How does a protein get a grip on a surface where oily side chains, exposed backbone and charged groups lie side by side? Covering the oily parts pays, but each polar group buried along the way gives up its water and needs a new partner. That is the problem posed by this site on acireductone dioxygenase from Gallaecimonas, and our binder is a nanobody.

Here is the target: MTILTLCSENGIELGSWTDSAVIGEKLAAVGIDYQHLATRPLDDLSPEAVMACYQDAIANWQQQGGYQSVDVVSLQPDNPNAGELRRKFLDEHIHSEDEVRFFAAGSGIFYLHLNHHVYALTCTQGDFLSVPAGTRHWFDMGLEPYFVAVRLFTNPDGWVAQHTGDPVASNFIDAA

And here is the starting nanobody: EVQLVESGGGLVQAGGSLRLSCVASGITIKSRAMAWYRQPPGNERDWVATIDLLNTLYADSVKGRFTVSRDNAKNTLYLQMNSLEPEDTATYYCWDYLFEIWGQGTLVTVSS

Computed backbone of the complex, before any changes:
């Protein structure tokens, strides 16, 4: 179930919401585009199958938002690289270009560091999030990761993460 | 351990060609977004080319001269560089967008 939680930088919960329209309104107020979109059945969670399943939607998103490149992240709990990936994603960073993430399956927590607060968005199947360039964020896939996400970037150079050096994410590790 | 190892650099005369290789280990490169970057002497890293499942994308300075490709069976990313110019002189790196890792680079020197 999708949940938005507003927190202090120290990890203290200040509010939470589960209604998609309310979540969208809260995130729009800080410059983040959120939508809950219809999903399609997936028999095969491979990047190729996900791309094929959503090909028309991806093409439309690329045209509408000017996203030049796309990939699919598909992780299962038994992935031998899960610990390394989790550590890399847990560190606060920015991108120099806009990015979109769409959850085709599974879940993870997107943390957005905005206006001296942290917005923790538990993303689930159907969640669509557009993150503007320069937005400080990190992602916690949890200790037993299971998710399938389509990622789109406006410029492939913008995918190179720029780590902020801010340790704020350490205040939220146990939430996953 | 996930590693990327570039090779195929060297000295070449302007107008020449080189093919760079990036061998991945610890990950499978199939269907992944990957890129080539280059760092000219004394300058920052510049994006060169990206390959994802659907597209290949190129910086304007190399478009029509360079081609990115991959061989999934060899777990290897390639950069075919034709019509090389002195401005192409750089250390070339491959990059994996998911693991956010670089190789150690391979030096290309284009003499006039």
């Amino acid at each position: 179930m999708t949940i938005l939680t507003l927190c202090s930088e120290n990890g203290i919960e200040l509010g939470s919401w589960t209604d998609s329209a309310v979540i969208g309104e809260k995130l729009a107020a800080v410059g983040i585009d959120y939508q809950h979109l219809a999903t399609r059945p997936l028999d095969d969670l491979s990047p190729e199958a996900v791309m094929a399943c959503y090909q028309d939607a991806i093409a439309n998103w690329q045209q509408q938002g000017g996203y030049q490149s796309v990939d699919v992240v598909s992780l299962q709990p038994d992935n031998p690289n899960a610990g390394e990936l989790r550590r890399k994603f847990l560190d606060e960073h920015i991108h120099s270009e806009d990015e979109v993430r769409f959850f085709a399956a599974g879940s993870g927590i997107f943390y957005l560091h905005l206006n001296h607060h942290v917005y923790a968005l538990t993303c689930t199947q159907g969640d669509f999030l557009s993150v503007p360039a320069g937005t400080r964020h990190w992602f916690d896939m949890g200790l037993e990761p299971y998710f399938v996400a389509v990622r789109l970037f406006t410029n492939p150079d913008g995918w190179v993460a720029q780590h902020t050096g801010d340790p704020v994410a350490s205040n939220f590790i146990d939430a996953a | 351990e996930v590693q990327l190892v570039e090779s195929g650099g060297g000295l070449v005369q302007a107008g020449g060609s080189l093919r760079l290789s990036c061998v991945a280990s610890g990950i499978t490169i199939k269907s992944r977004a990957m890129a080539w970057y280059r760092q000219p002497p004394g300058n920052e890293r510049d994006w060169v080319a990206t390959i994802d499942l659907l597209n290949t994308l190129y910086a304007d300075s190399v478009k029509g001269r360079f081609t990115v490709s991959r061989d999934n069976a060899k777990n290897t990313l390639y950069l075919q560089m034709n019509s090389l110019e002195p401005e192409d002189t750089a250390t070339y790196y491959c990059w994996d967008y998911l693991f956010e890792i670089w190789g150690q680079g391979t030096l290309v020197t284009v003499s006039s």

Every structure and outcome we discuss is computed, with nothing measured at the bench. Residues are numbered sequentially along each chain, without an antibody scheme.

At the start, the binder's CDR1 reaches the target's Glu48, CDR2 lies against Met51 and the strand around Val70, and CDR3 covers Leu85, Phe89 and Trp159. We compare each mutant with the working design, meaning the best so far, and carry substitutions forward only when they improve on it.

The binder is first changed by Lys30 to His in CDR1 and Leu54 to Gly in CDR2. What follows for predicted binding is impairment. Lys30 forms a salt bridge with the target's Glu48, and Leu54 rests on its Met51. Histidine is mostly uncharged and glycine has no side chain, so either loss could matter, but the mutant has no reliable placement from which to judge.

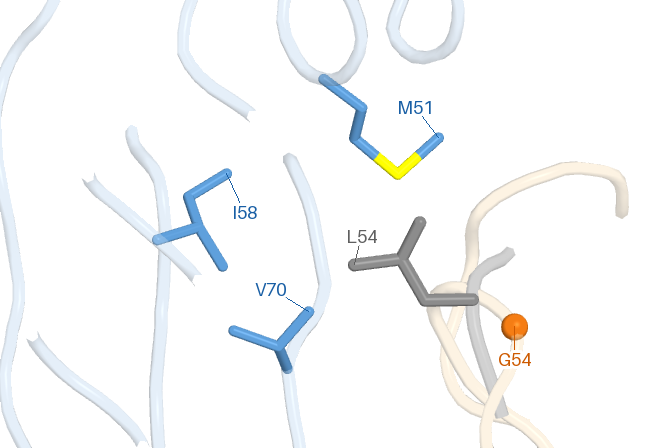
Leu54 to Gly, with the old side chain in gray, the new residue in orange, and the target's Met51, Ile58 and Val70 in blue. Here and below, any dashes link polar atoms that lie close in one sampled model; the text follows the consensus of the predictions, so the two can differ.

In silico, Ser31 to Gly in CDR1 with Thr50 to Tyr in CDR2 should leave affinity about the same. Glycine gives up serine's hydrogen bond to the target's Glu48 and its packing there and on Pro47. Tyrosine keeps threonine's contact with the target's Pro156 and adds Ser69, which the binder's Leu57 stops touching. Gains and losses may cancel, or both may be small.

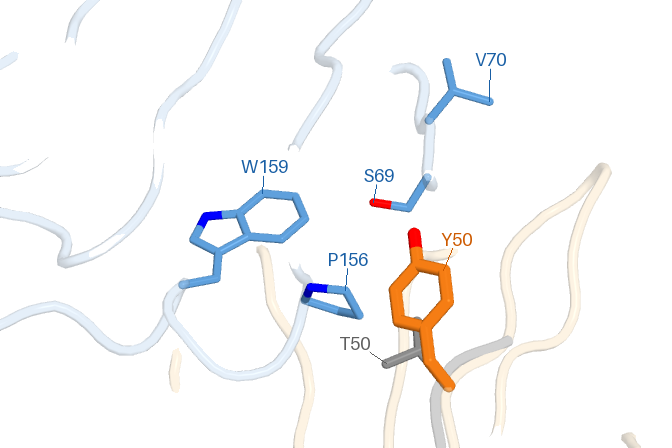
Thr50 to Tyr beside the target's Ser69, Val70, Pro156 and Trp159.

If Tyr97 to Phe is engineered into CDR3, the target is expected to find the binder a looser partner. Tyrosine lies against the target's Pro156 and Trp159 and hydrogen bonds to the Pro156 backbone. Phenylalanine lacks only the hydroxyl, yet the mutant's position becomes uncertain, which suggests that a polar group is useful here.

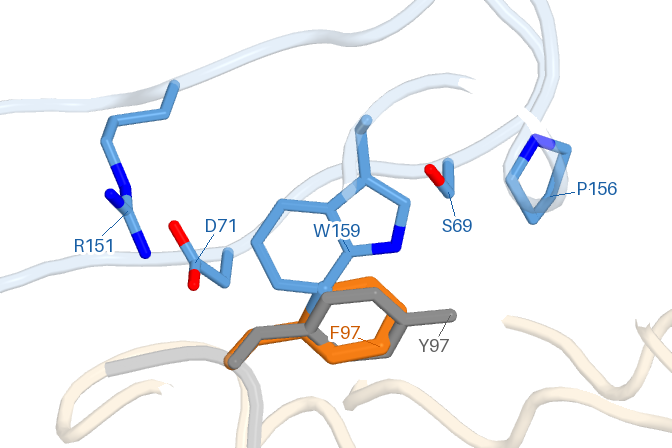
Tyr97 to Phe among the target's Asp71, Arg151, Pro156 and Trp159.

Against this target, the CDR1 mutant Ile27 to Arg is a far worse predicted binder than the working design. Isoleucine only grazes the target's Asn81, and with arginine no dependable complex emerges. So slight a contact does not explain so large a loss, though isoleucine may help shape its own loop.

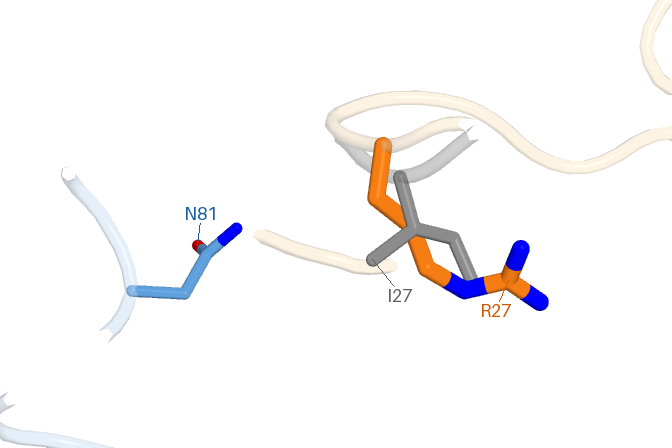
Ile27 to Arg, laid onto the earlier design's pose, near the target's Asn81.

Now the binder is changed by Leu53 to Arg in CDR2, and what follows is a large impairment of modelled binding. Leucine nestles against Glu48 and Met51 on a target helix. Arginine could in principle pair with that glutamate, but the mutant settles into no convincing arrangement. The spot probably suits a compact, nonpolar side chain.

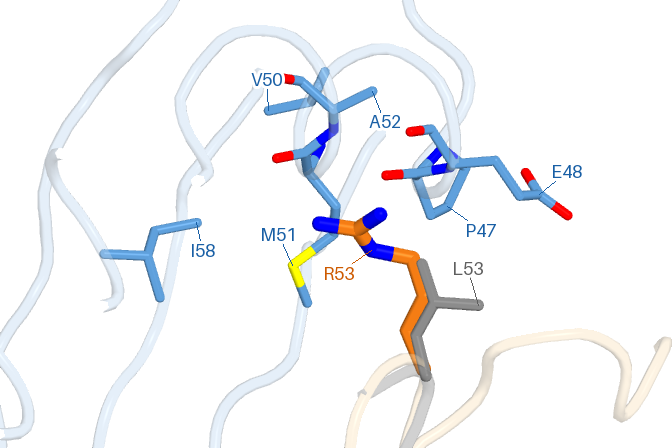
Leu53 to Arg, overlaid on the earlier design's pose, by the target's Pro47, Glu48 and Met51.

By computation, Gly26 to Leu in CDR1 with Glu100 to Lys in CDR3 should lower affinity sharply. The Gly26 backbone hydrogen bonds to the target's Asn81, while Glu100 brushes its Lys88, Ala161 and His163. The mutant cannot be placed with confidence. Leucine might strain the loop, or lysine might repel the target's Lys88, and we cannot separate the two.

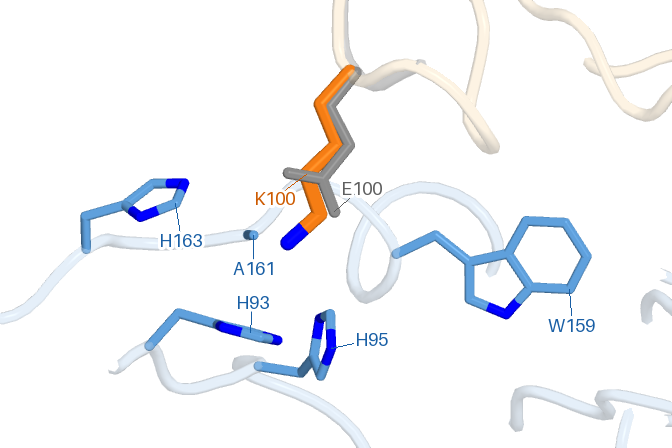
Glu100 to Lys, set onto the earlier design's pose, near the target's His93, His95, Ala161 and His163.

If we put Tyr97 to Asn into the binder, the target is predicted to find it a tighter partner. Asparagine stays against the target's Trp159 but trades the hydrogen bond with the Pro156 backbone for one with Asp71. Elsewhere, the binder's Tyr37 loses its bond to the target's Asp157. Taken with the phenylalanine result, this suggests that hydrogen bonding matters more here than an aromatic ring. Asn97 enters the working design.

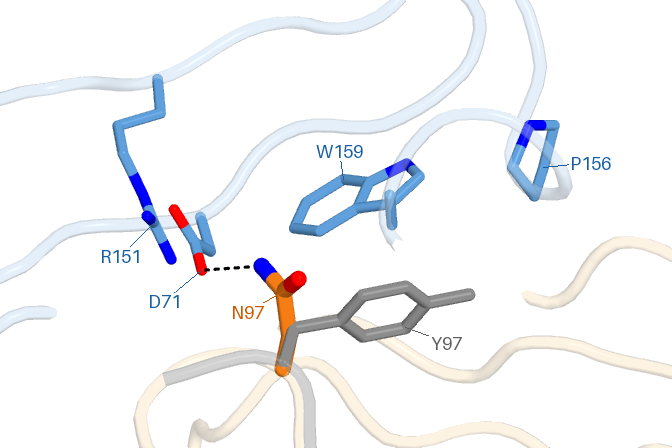
Tyr97 to Asn with the target's Asp71, Arg151, Pro156 and Trp159.

The CDR2 mutant Asp52 to Gly is computed to bind the target far worse than the working design. Aspartate sits against the target's Val70 and hydrogen bonds to its backbone. Without it, no clear binding mode remains. Glycine plausibly both removes an anchor on the strand and loosens the loop.

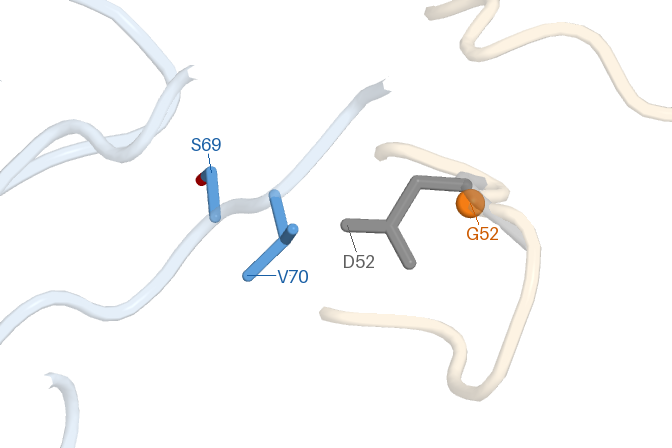
Asp52 to Gly next to the target's Ser69 and Val70.

We change the binder by Ser31 to Lys, and the predicted consequence is severely impaired binding. Serine touches and hydrogen bonds to the target's Glu48. Lysine offers the complementary charge, yet yields no trustworthy complex. Since glycine is tolerated here, at least alongside Tyr50, the trouble is more likely added length or charge than the missing hydroxyl.

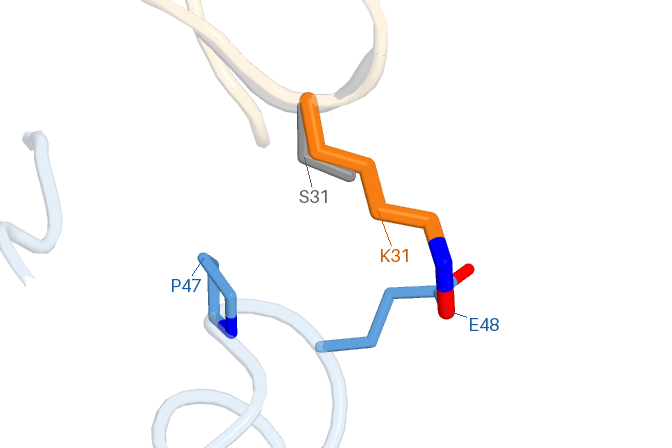
Ser31 to Lys beside the target's Pro47 and Glu48.

In silico, Trp95 to Phe in CDR3 should not appreciably alter affinity. In the working design, tryptophan contacts the target's Trp159 and Val160, whereas phenylalanine keeps only Val160. The smaller ring appears sufficient but offers no advantage, so Trp95 stays.

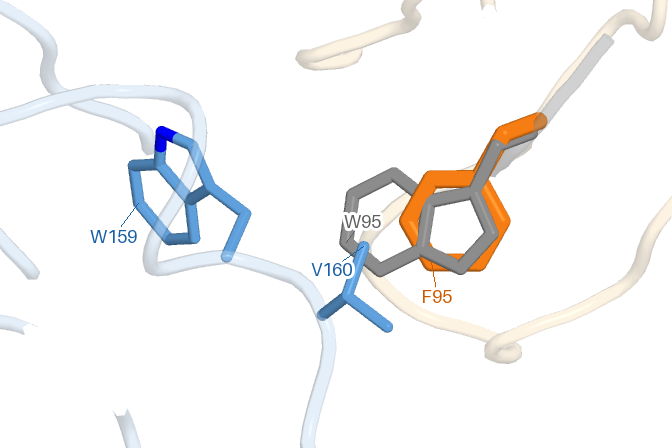
Trp95 to Phe with the target's Trp159 and Val160.

If Leu54 to Ile and Asn97 to Val go in together, the target should meet a far looser partner, by prediction. Leu54 leans on the target's Met51, and Asn97 bonds to its Asp71 while touching Trp159. The mutant's docking is unresolved. Valine's side chain cannot hydrogen bond, which fits our reading of position 97, but isoleucine's different branching may also contribute.

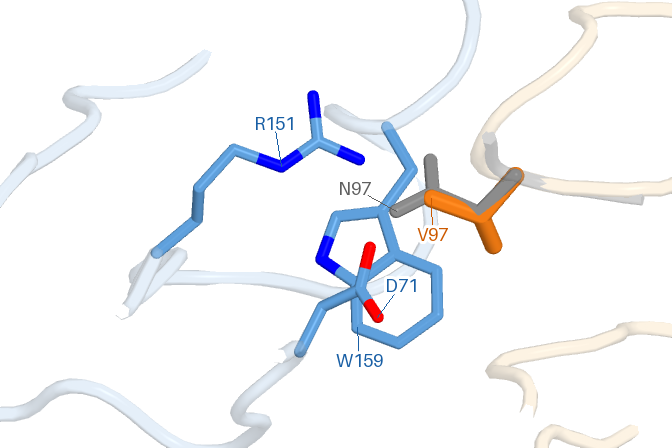
Asn97 to Val among the target's Asp71, Arg151 and Trp159.

Toward the target, the Glu100 to Met mutant is a better modelled binder than the working design. Glutamate at this stage hydrogen bonds to the target's His163. Methionine instead lies against Lys88 and Phe89, and the binder's Tyr37 regains its bond to the target's Asp157. A flexible, nonpolar chain seems well matched to an aromatic ring and the hydrocarbon stem of a lysine. We carry Met100 forward with Asn97.

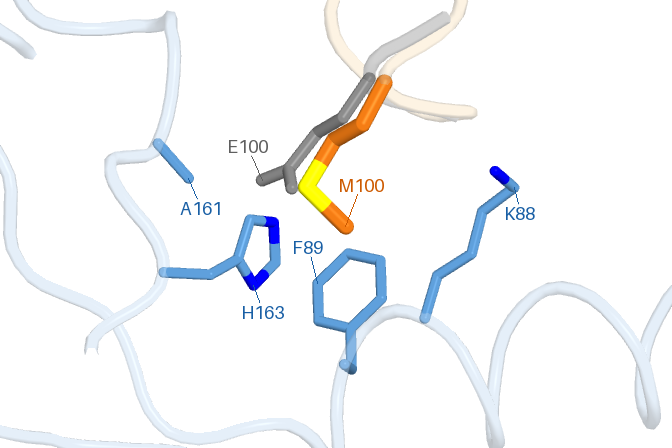
Glu100 to Met near the target's Lys88, Phe89, Ala161 and His163.

The binder is next changed by Ala33 to Gly in CDR1 and Asn55 to Phe in CDR2, and a large loss of predicted binding follows. Alanine fits against the target's Asp71 and Trp159, which glycine hardly reaches. Asn55 skims the target's Gln62 and Gln68, while phenylalanine rests on Gln62.

The effects spread. The binder's Tyr37 switches its bond from the target's Asp157 to the Pro156 backbone, and its Thr50 picks up Trp159. The binder also loses the Lys30 salt bridge to the target's Glu48 and the Phe99 backbone bond to Lys88. The interface seems to shift, and either substitution could be responsible.

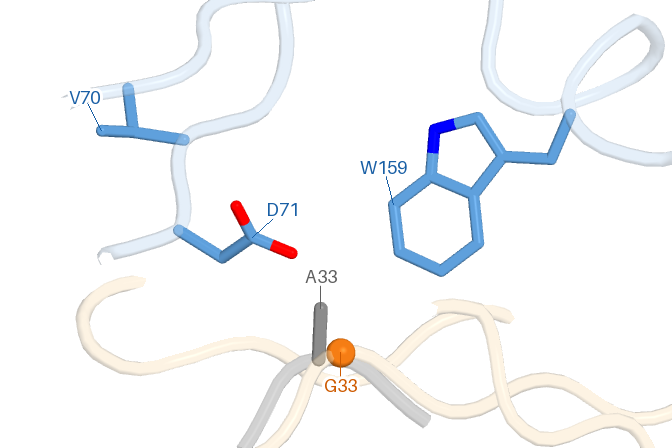
Ala33 to Gly beside the target's Val70, Asp71 and Trp159.

According to the calculation, Arg32 to His in CDR1 with Leu98 to Ala in CDR3 should raise affinity greatly. Arginine has no lasting contact, and histidine only brushes the target's Asp71, Val72 and Val73. Alanine keeps leucine's contact with the target's Val73 but gives up Leu85 and Phe89. Locally, little explains the gain.

Farther away, the binder's N-terminus engages. Its Glu1 backbone bonds to the target's Asn81, and its Val2 touches Asn81 and makes a backbone bond to Glu84. Meanwhile, the binder's Ser31 and Tyr37 lose their bonds to the target's Glu48 and Asp157, and Thr50 leaves the target's Pro156. Perhaps smaller side chains let the nanobody seat differently. The credit belongs to the pair, and both are kept.

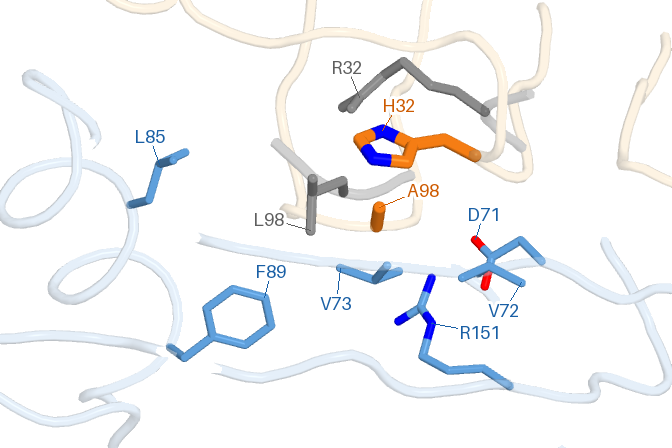
Leu98 to Ala and Arg32 to His with the target's Asp71, Val72, Val73, Leu85 and Phe89.

If Met100 to Leu is built into this binder, the target is expected to find it a much looser partner. Methionine now touches the target's Phe89 and His93. Leucine keeps Phe89 and adds packing and a backbone hydrogen bond with Lys88, but misses His93. The binder also loses its Glu1 bond to the target's Asn81 and its Ala33 contact with Phe153, though its Leu57 gains Pro156. Methionine's unbranched reach may matter as much as its oiliness.

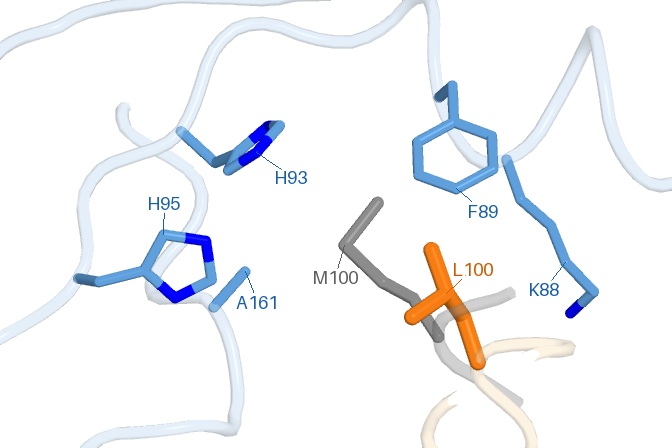
Met100 to Leu among the target's Lys88, Phe89, His93 and His95.

For this target, the His32 to Lys mutant is predicted to be a far worse binder than the working design. Histidine's light touch on the target strand gives way to no persistent contact. Next door, the binder's Ser31 loses its hydrogen bonding to the target's Val72 backbone. The binder's Glu1 also lets go of Asn81, while its Leu57 gains Gln68. Histidine may support a loop shape that long, positive side chains such as lysine and arginine do not.

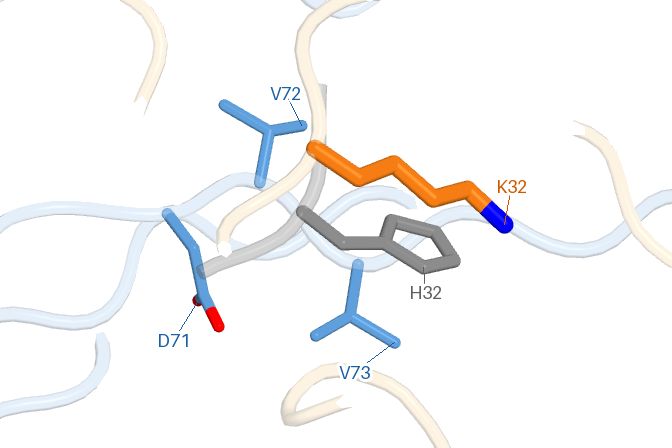
His32 to Lys alongside the target's Asp71, Val72 and Val73.

The best design overall therefore carries Arg32 to His, Tyr97 to Asn, Leu98 to Ala and Glu100 to Met. It is predicted to bind far better than the start, with a confidently modelled interface.

Its sequence is: EVQLVESGGGLVQAGGSLRLSCVASGITIKSHAMAWYRQPPGNERDWVATIDLLNTLYADSVKGRFTVSRDNAKNTLYLQMNSLEPEDTATYYCWDNAFMIWGQGTLVTVSS

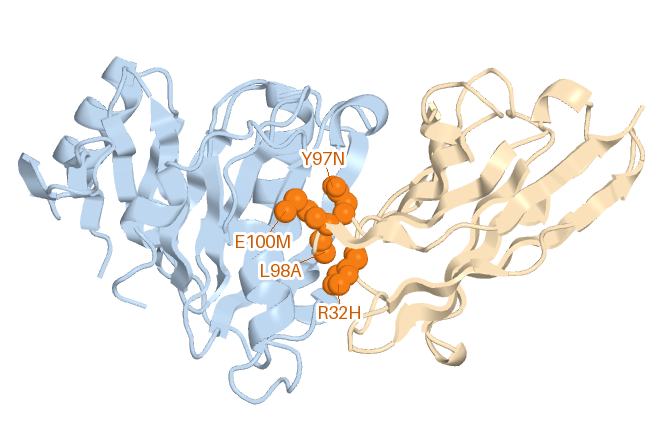
The whole final complex, with the target in pale blue, the binder in pale orange and the side chains that differ from the start as orange spheres.

So what does this target want? The predictions favor a binder that hydrogen bonds along the target's strand from Gln68 to Val72, here through Ser31, Ala33, Asp52, Leu53 and Asn55. Around that, they favor nonpolar cover: the binder's Leu53 and Leu54 on the target's Met51, its Phe99 on Leu85 and Phe89, and an aromatic ring at 95 on Val160. At the edges, the binder's Lys30 pairs with the target's Glu48, and its N-terminus meets Asn81 and Glu84.

Within the binder, they favor a hydrogen bonding side chain at 97, methionine at 100, a small residue at 31, and histidine at 32 together with alanine at 98. They disfavor long, positive side chains at 27, 31, 32 and 53, glycine at 52, and leucine at 100. Even beside a target glutamate, the predictions favor a side chain that fits over one that simply brings the opposite charge.